# Substitutions in a minibinder against a fungal mRNA demethylase

The target was an mRNA N(6)-methyladenine demethylase from Eurotiomycetidae, possibly a single domain of the protein. The site consisted mostly of loops and helices, with many lysines, arginines and histidines alongside accessible tryptophans.

Target sequence: MAQIKDLNAHERPPEAVKQRYKQYQKSTLTDINSDGSILDLQALDADRLPEDVSVTHWISGKDLQPVFDQFLGTSKDGAEGSLNAKDIPVFSHRSVTGLQMIPSLLPPTVQIELLSRLFHRDLSNPRHKTNLHLHYELTYPRAGEAAAAAAATTTSTIDSSVVDPGPPPPSSFFADDPARAIHPKDPSVHKPLTVQSILNKKLRWVTLGGQYDWTAKVYPAERPPAFPPDIAKLLHTMFPETEAQAAILNVYSPGDTLSAHRDVSEECDAGLISISFGCDGLFLIGHDDGAGCEIVRLRSGDAVYMDGTSRFAWHAVPKIVPGTCPAWLAEWPGAADGSDATTQYETWKGWMEGKRVNLNVRQMSLSEPRP

Starting binder, 77 residues: MSFFDPDYPYPLSEFLDFAISLLRYIKHHNSNLSEEEIEKLIEKLLEEAIYILDDYGRDFKSPEELRQFLEDRWENQ

Here is the predicted structure of the unmutated complex.
């Protein structure tokens, strides 16, 4: 941590940003629905846009459908007559150079599958550090029966020249004992947590791929875990100019907010991918000239791509809008009503209803691999 | 000088939990300080936190008000 940064502590956002942040933090859903200055991406009509908003291009549904099918594992034979991906307008704003705003980029089924991989697989990867690792000895659920059986089979057959598969991954925290204790590094400073309190309240971010060191303010050069290749492949068609190498998954609970800040980016200027899930979030982003800002209503499945100047703009999340989680997502990770299936996660039915989740994906500066 | 990292983008809930942890750290890791010296550090922490909380739209009138809020939050965890 540089001492110069300590001398610049608490740099404040421009007055226009601060005033709009405070205004929207206090807003109700009724206020939001009636406020014509909010850019509600899913409500924008490409043929009748606000003066400062334009369409830069369209993402072809025909280009997206095979990518979504591959991510979901569906055969093209089964999907040929049922292409559902629509052409998607990409919006820009005159005063926020390099910002792309993309309504409904991910269809509901892709959102559910992606969330399931992020929370049931990727959160349970011990190399993916979380805010909890800062102060707790985070321990992981035992591997599930199927994973343990696969590991046992692999161990007994692994004498080939093939890659070592490693130990079985832990099971999902949503399949764990909710009462299991997680112990602090310093018990005089923090109380023990339970899995229940972690999932309900205390989990706030997870890093995937490259692991950002908040103390040193760098991505360490040591060998990070690989960014999940299935997610990287999903994102590549939509965002070909950013190689997905690191992500932060943010989890917002009811009443939470993120004050205005600017991202520190030292090593790569490729655009930043931001994908929203769950409750609507009000996203504030500052104008190029520092004189104003925009408020964008991001709904589940919407994306923002921050490129060029907008990569370094002031931005905030003044509000998570209660009651706006889509009905088809609100019961997650439990089964939807009328669906049987599922699930080993049924004790957590409804967890998603009050949450907003945001996946922020970036390219790191990869100089060289390390031994 | 500063108790809080200005470059770390805290959600409000994380900021409040971190402020609690700093309050407790000062109390439990400064055995060489007098009670008056510890209370002075706590007051300085609380004044910085109030200044930052204004950026979240949270208004506390005094260090005493914030301290009570944080202690209540700690007890209810």
């Amino acid at each position: 941590m540089a001492q110069i940064k300590d001398l610049n502590a608490h740099e404040r956002p421009p007055e226009a940003v601060k005033q709009r942040y405070k205004q929207y933090q206090k807003s109700t859903l009724t206020d939001i629905n009636s406020d014509g200055s909010i850019l509600d991406l899913q409500a924008l009509d490409a043929d009748r846009l606000p003066e400062d908003v334009s369409v830069t291009h369209w993402i072809s549904g025909k280009d997206l459908q095979p990518v979504f099918d591959q991510f979901l594992g569906t055969s093209k034979d089964g999907a040929e007559g049922s292409l559902n991906a629509k052409d998607i307008p990409v919006f820009s704003h005159r005063s926020v150079t390099g910002l792309q705003m993309i309504p409904s980029l991910l269809p509901p089924t892709v959102q559910i599958e992606l969330l399931s991989r992020l929370f049931h697989r990727d959160l349970s990867n011990p190399r993916h550090k979380t805010n909890l690792h800062l102060h707790y000895e985070l321990t992981y659920p035992r591997a599930g029966e199927a994973a343990a059986a696969a590991a046992a089979t692999t161990t007994s057959t692994i004498d080939s020249s093939v890659v070592d598969p490693g130990p079985p991954p832990p099971s999902s925290f949503f399949a764990d004992d909710p009462a299991r204790a997680i112990h602090p590094k310093d018990p005089s400073v923090h109380k023990p947590l339970t899995v229940q309190s972690i999932l309900n309240k205390k989990l706030r971010w997870v890093t995937l791929g490259g692991q950002y060191d908040w103390t040193a303010k760098v991505y360490p050069a040591e060998r990070p875990p690989a960014f999940p290749p299935d997610i990287a492949k999903l994102l590549h068609t939509m965002f070909p100019e950013t190689e997905a190498q690191a992500a932060i998954l943010n989890v917002y609970s009811p009443g939470d907010t993120l004050s205005a800040h600017r991202d520190v980016s030292e090593e790569c200027d490729a655009g930043l991918i931001s994908i929203s899930f769950g409750c609507d979030g009000l996203f504030l982003i500052g104008h190029d000239d520092g004189a104003g800002c925009e408020i964008v209503r991001l709904r589940s499945g919407d994306a923002v791509y921050m490129d060029g100047t907008s990569r370094f703009a002031w931005h905030a999340v003044p509000k998570i809008v209660p009651g706006t989680c889509p009905a088809w997502l609100a019961e997650w990770p439990g089964a939807a009503d009328g669906s049987d299936a599922t699930t080993q996660y049924e004790t957590w039915k409804g967890w998603m209803e009050g949450k907003r989740v945001n996946l922020n994906v970036r390219q790191m500066s990869l100089s060289e691999p390390r031994p | 000088m500063s108790f809080f990292d200005p470059d770390y983008p805290y959600p409000l809930s994380e900021f409040l939990d971190f402020a609690i942890s700093l309050l407790r750290y000062i109390k439990h890791h400064n055995s060489n300080l007098s009670e008056e010296e510890i209370e002075k550090l706590i007051e300085k922490l609380l004044e910085e936190a109030i200044y930052i909380l204004d950026d979240y739209g949270r208004d506390f009138k005094s260090p005493e008000e914030l301290r009570q809020f944080l202690e209540d939050r700690w007890e209810n965890q």

The binder's N-terminal loop lay against target W205 and W214, and its first helix ran from target D256 past R204 toward V189. Its second helix faced the target's basic N-terminal region, and its third reached target K191. Every structure and outcome here reflects a prediction model's view of the interface, not a laboratory measurement.

## Round 1: E48L

E48L, in the second helix, was predicted to diminish binding sharply. Neither side chain held a steady target contact, yet the pose shifted. Binder D5 and D7 lost their salt bridges to target K217, and binder Y8 lost its hydrogen bond to target W205. Local contacts did not explain the shift, and the starting design remained the running best.

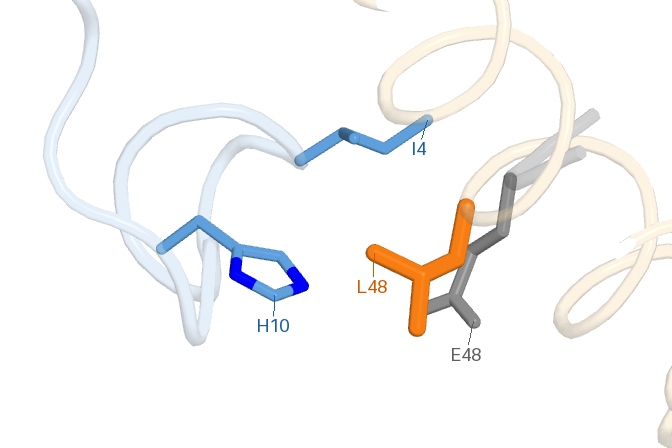
E48L with target I4 and H10, showing the old side chain in gray, the new one in orange and target residues in blue. Here and below, any dashes link polar atoms that lie close in one sampled model; the discussion ignores those that don't recur across predictions.

## Round 2: S13N, Y25L and G57S

Together, S13N, Y25L and G57S were expected to hurt badly, and they were dropped. The binder could no longer be placed with confidence. In the first helix, S13 had hydrogen-bonded to target R204 and D256, and Y25 had rested on target V189, while loop residue G57 had only grazed the target. The longer asparagine may have fitted poorly in the serine's polar niche, but its effect was not isolated.

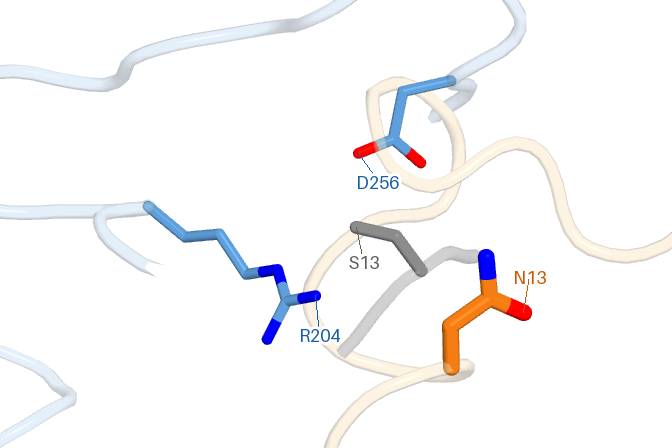
S13N with target R204 and D256, the variant laid onto the earlier design's pose.

## Round 3: D7Y, F18E and S21A

The combination of D7Y, F18E and S21A was predicted to boost binding and became the running best. Loop position 7 traded its salt bridge with target K217 for tyrosine packing against target A9, K217 and V264. In the first helix, E18 hydrogen-bonded to target H135, where phenylalanine had simply packed, and A21 kept the serine's contact with target H190. Broader packing and the new polar contact were both plausible contributors, though no substitution could take the credit alone.

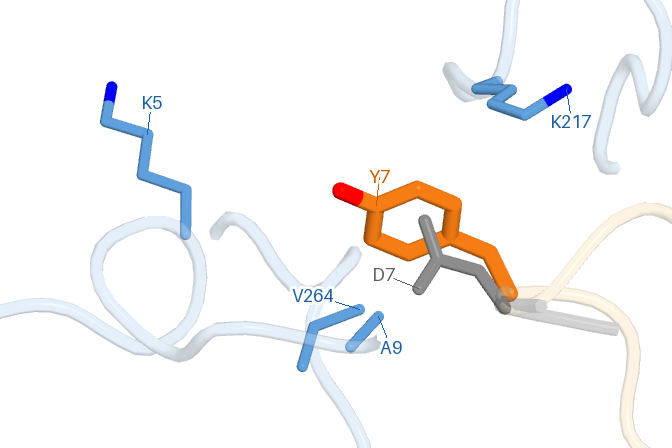
D7Y with target K5, A9, K217 and V264.

## Round 4: P6G, P11L and E14Q

With P6G, P11L and E14Q, predicted binding fell steeply, so the running best stood. The binder adopted a different pose. Its P6 had touched target H10, whereas G6 made a backbone hydrogen bond with target S259. Positions 11 and 14 both left target R204, with L11 moving to target W214 and Q14 to target H135. Removing two prolines may have loosened the loop, since proline restricts backbone rotation.

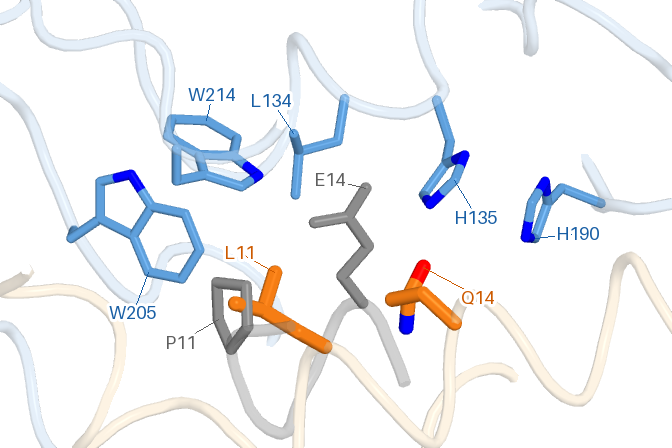
P11L and E14Q with target L134, H135, H190, W205 and W214, the old binder laid onto the new pose.

## Round 5: D17N

D17N alone was expected to hurt severely and was not kept. From the first helix, the aspartate had formed salt bridges with target K202 and R204, and with asparagine no reliable pose emerged. Because asparagine is nearly the same size but neutral, the negative charge was probably what this basic patch needed.

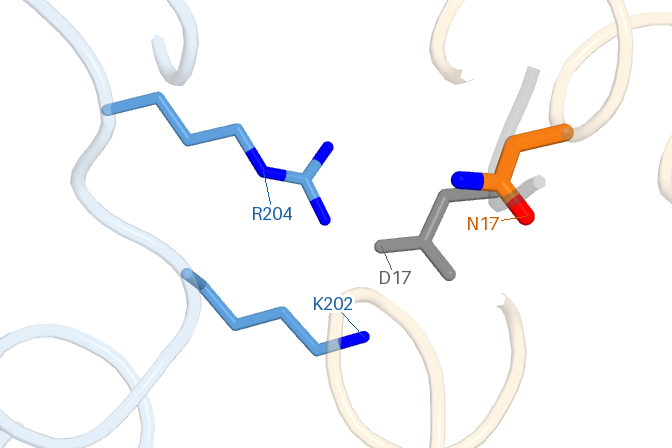
D17N with target K202 and R204.

## Round 6: Y7S, P11N and H28K

Y7S, P11N and H28K were predicted to diminish binding, leaving the running best unchanged. Binder S7 gave up the tyrosine's packing and only brushed target W214. N11 stayed against target R204 and added a hydrogen bond to target D256, while K28 met target S188 as histidine had. Nearby, binder L12 and S13 lost hydrogen bonds to target D256 and R204, respectively. These losses may have outweighed the new bond.

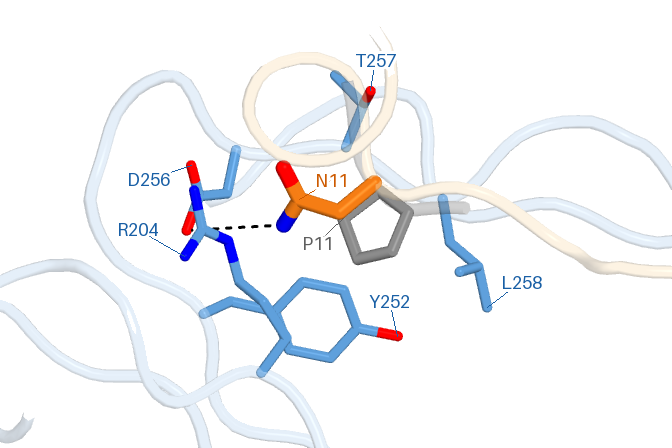
P11N with target R204, Y252, D256, T257 and L258.

## Round 7: P11Q, W74T and Q77Y

Predicted binding was essentially unchanged by P11Q, W74T and Q77Y, and they were not carried forward. Binder Q11 added hydrogen bonds to the target backbone at R204 and V251. In the third helix, T74 surrendered the tryptophan's packing on target V189, H190 and K191, while terminal position 77 stayed marginal. Gains in one place may have offset losses in the other.

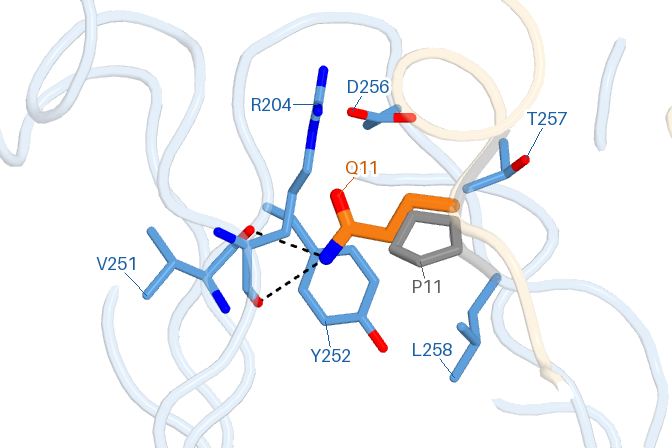
P11Q with target R204, V251, Y252, D256, T257 and L258.

## Round 8: Y8S, P11F and W74E

Y8S, P11F and W74E were expected to hurt greatly and were discarded. Binder Y8 had lain against target L134, W205 and W214, hydrogen-bonding to W205, but serine found no steady partner. F11 sat on target W205 instead of R204, and E74 scarcely reached target K191 and K202. The pose shifted, perhaps because two large aromatic contacts disappeared together.

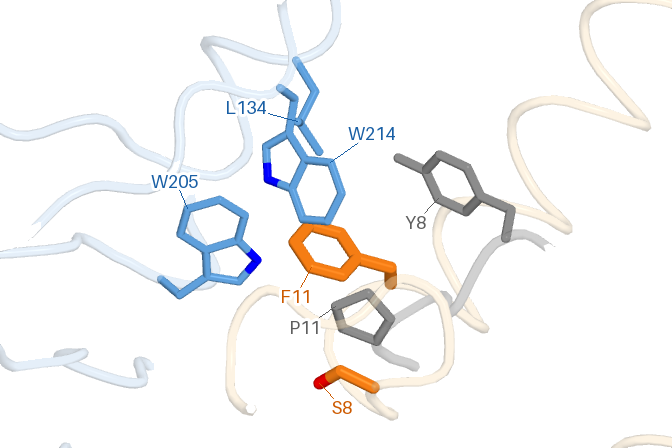
P11F and Y8S with target L134, W205 and W214, the old binder laid onto the new pose.

## Round 9: Y8F, E14R and E75K

A large drop in predicted binding followed Y8F, E14R and E75K, and the running best held. No trustworthy pose remained to inspect. Phenylalanine lacked the hydroxyl that may have bonded binder Y8 to target W205. The other substitutions put positive charge where binder E14 had met target R204 and binder E75 had skimmed target K191, so repulsion was a reasonable suspect.

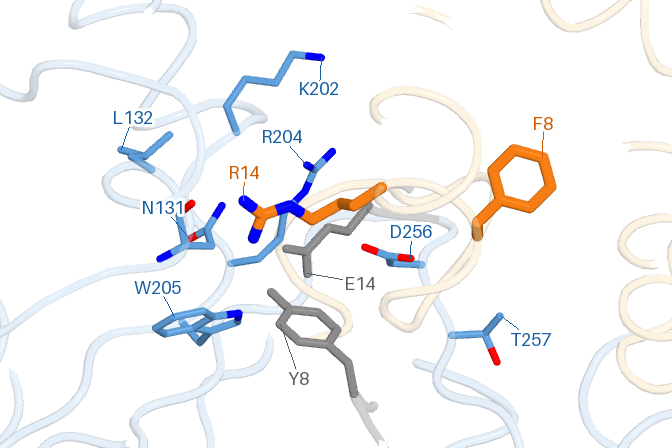
Y8F and E14R with target residues including N131, K202, R204 and W205, the variant laid onto the earlier design's pose.

## Round 10: Y8T, L12D and Y56F

The set Y8T, L12D and Y56F was expected to hurt and was left behind. Of the tyrosine's partners, binder T8 retained only target W214. At the start of the first helix, D12 kept the backbone hydrogen bond to target T257 but lost the packing there and the bond to target D256, whose charge may have repelled it. In the second helix, F56 preserved the contacts with target Q25 and S259, making it the least likely cause.

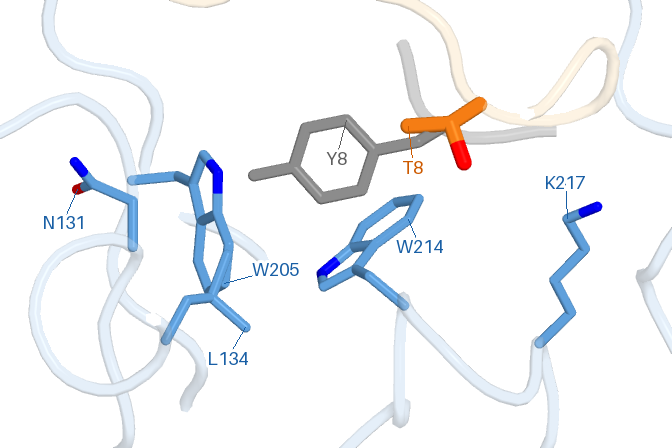
Y8T with target N131, L134, W205, W214 and K217.

## Round 11: D5F, P6T and D17Y

D5F, P6T and D17Y were predicted to diminish binding drastically, and none was retained. The binder's placement became uncertain. It had lost the carboxylates that paired with target K217, K202 and R204, along with the proline against target H10. Given D17N, losing the charge at position 17 could have been sufficient.

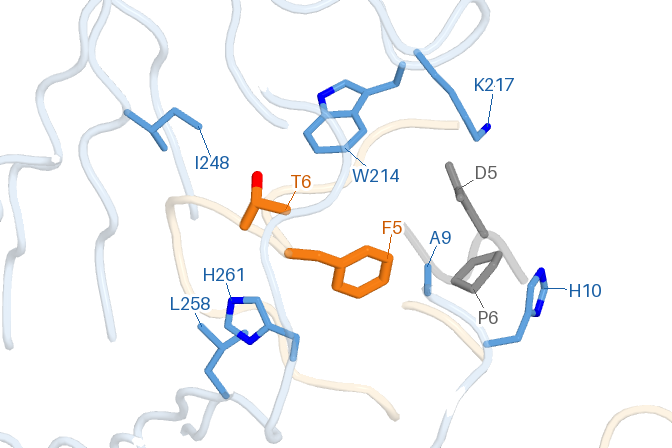
P6T and D5F with target residues including A9, H10, W214 and K217, the variant laid onto the earlier design's pose.

## Round 12: E14Q

On its own, E14Q was expected to help, and it entered the running best. The glutamate had rested against target R204 without forming a salt bridge. Glutamine kept that packing, hydrogen-bonded to target N131 and R204, and touched target W205. Binder Y10 and P11 also gained contact with W205, as binder Y8 left it. An amide both donates and accepts hydrogen bonds, which may have suited this spot. The loss in round 4 therefore probably involved the proline substitutions, alone or in combination with Q14.

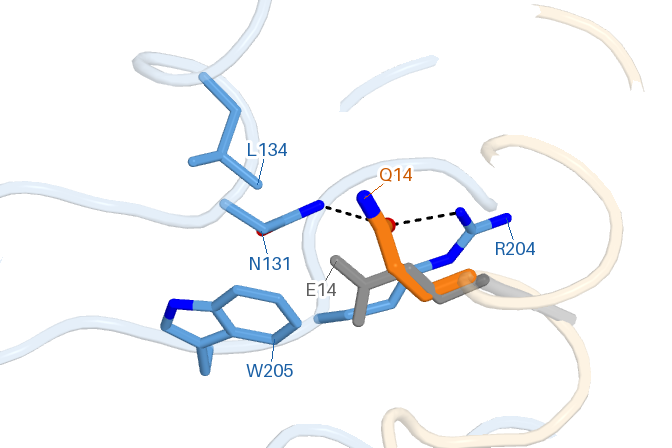
E14Q with target N131, L134, R204 and W205.

## Round 13: P6G, P9N and L22M

P6G, P9N and L22M were predicted to leave binding about level and were not adopted. Binder G6 lost the proline's packing on target L7 and H10, and N9 only brushed target L258 and H261, where proline had packed on H261. Position 22 in the first helix had no steady contact either way. Binder P11 regained target R204, perhaps compensating. Evidently not every loop proline was essential.

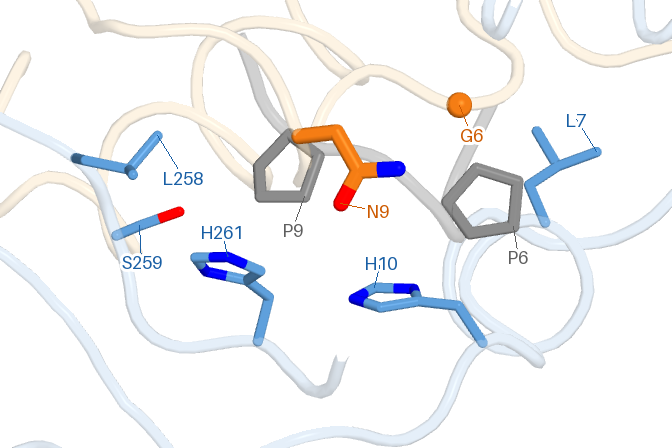
P9N and P6G with target L7, H10, L258, S259 and H261.

## The design with D7Y, E14Q, F18E and S21A

The overall best came from round 12 and carried D7Y, E14Q, F18E and S21A. It was predicted to bind far better than the start, with a confidently modelled interface.

Final sequence: MSFFDPYYPYPLSQFLDEAIALLRYIKHHNSNLSEEEIEKLIEKLLEEAIYILDDYGRDFKSPEELRQFLEDRWENQ

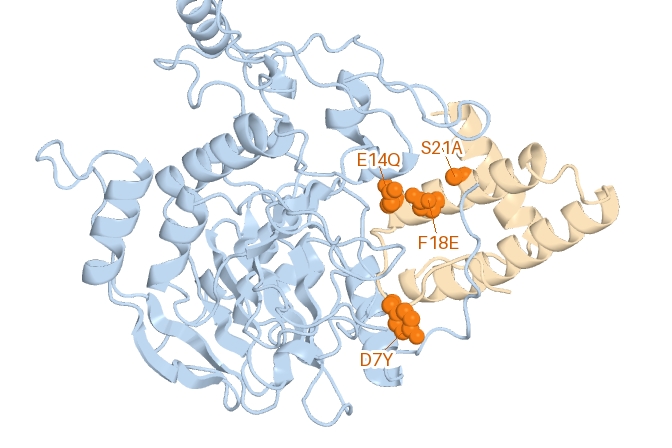
The whole final complex, with the target pale blue, the binder pale orange and side chains that differ from the start as orange spheres.

## What this target wants from a binder

The predictions favored a polar first helix against the target's K202 and R204 patch. The clearest evidence supported aspartate at binder position 17 and glutamine at 14. Grouped substitutions suggested, less firmly, keeping binder L12 and S13 against target D256 and T257, tyrosines at 7 and 8, glutamate at 18 beside target H135, and a small residue at 21.

Binder D54 and D55 supplied salt bridges to the target's basic N-terminal region but were never varied. Binder W74 covered target V189 to K191, although one variant replaced both it and P11 without a net predicted cost.

The predictions disfavored neutralizing position 17, as well as combinations that shrank the loop tyrosines or placed like charges near target R204 or D256. They also favored glutamate over leucine at binder position 48, even though neither steadily touched the target.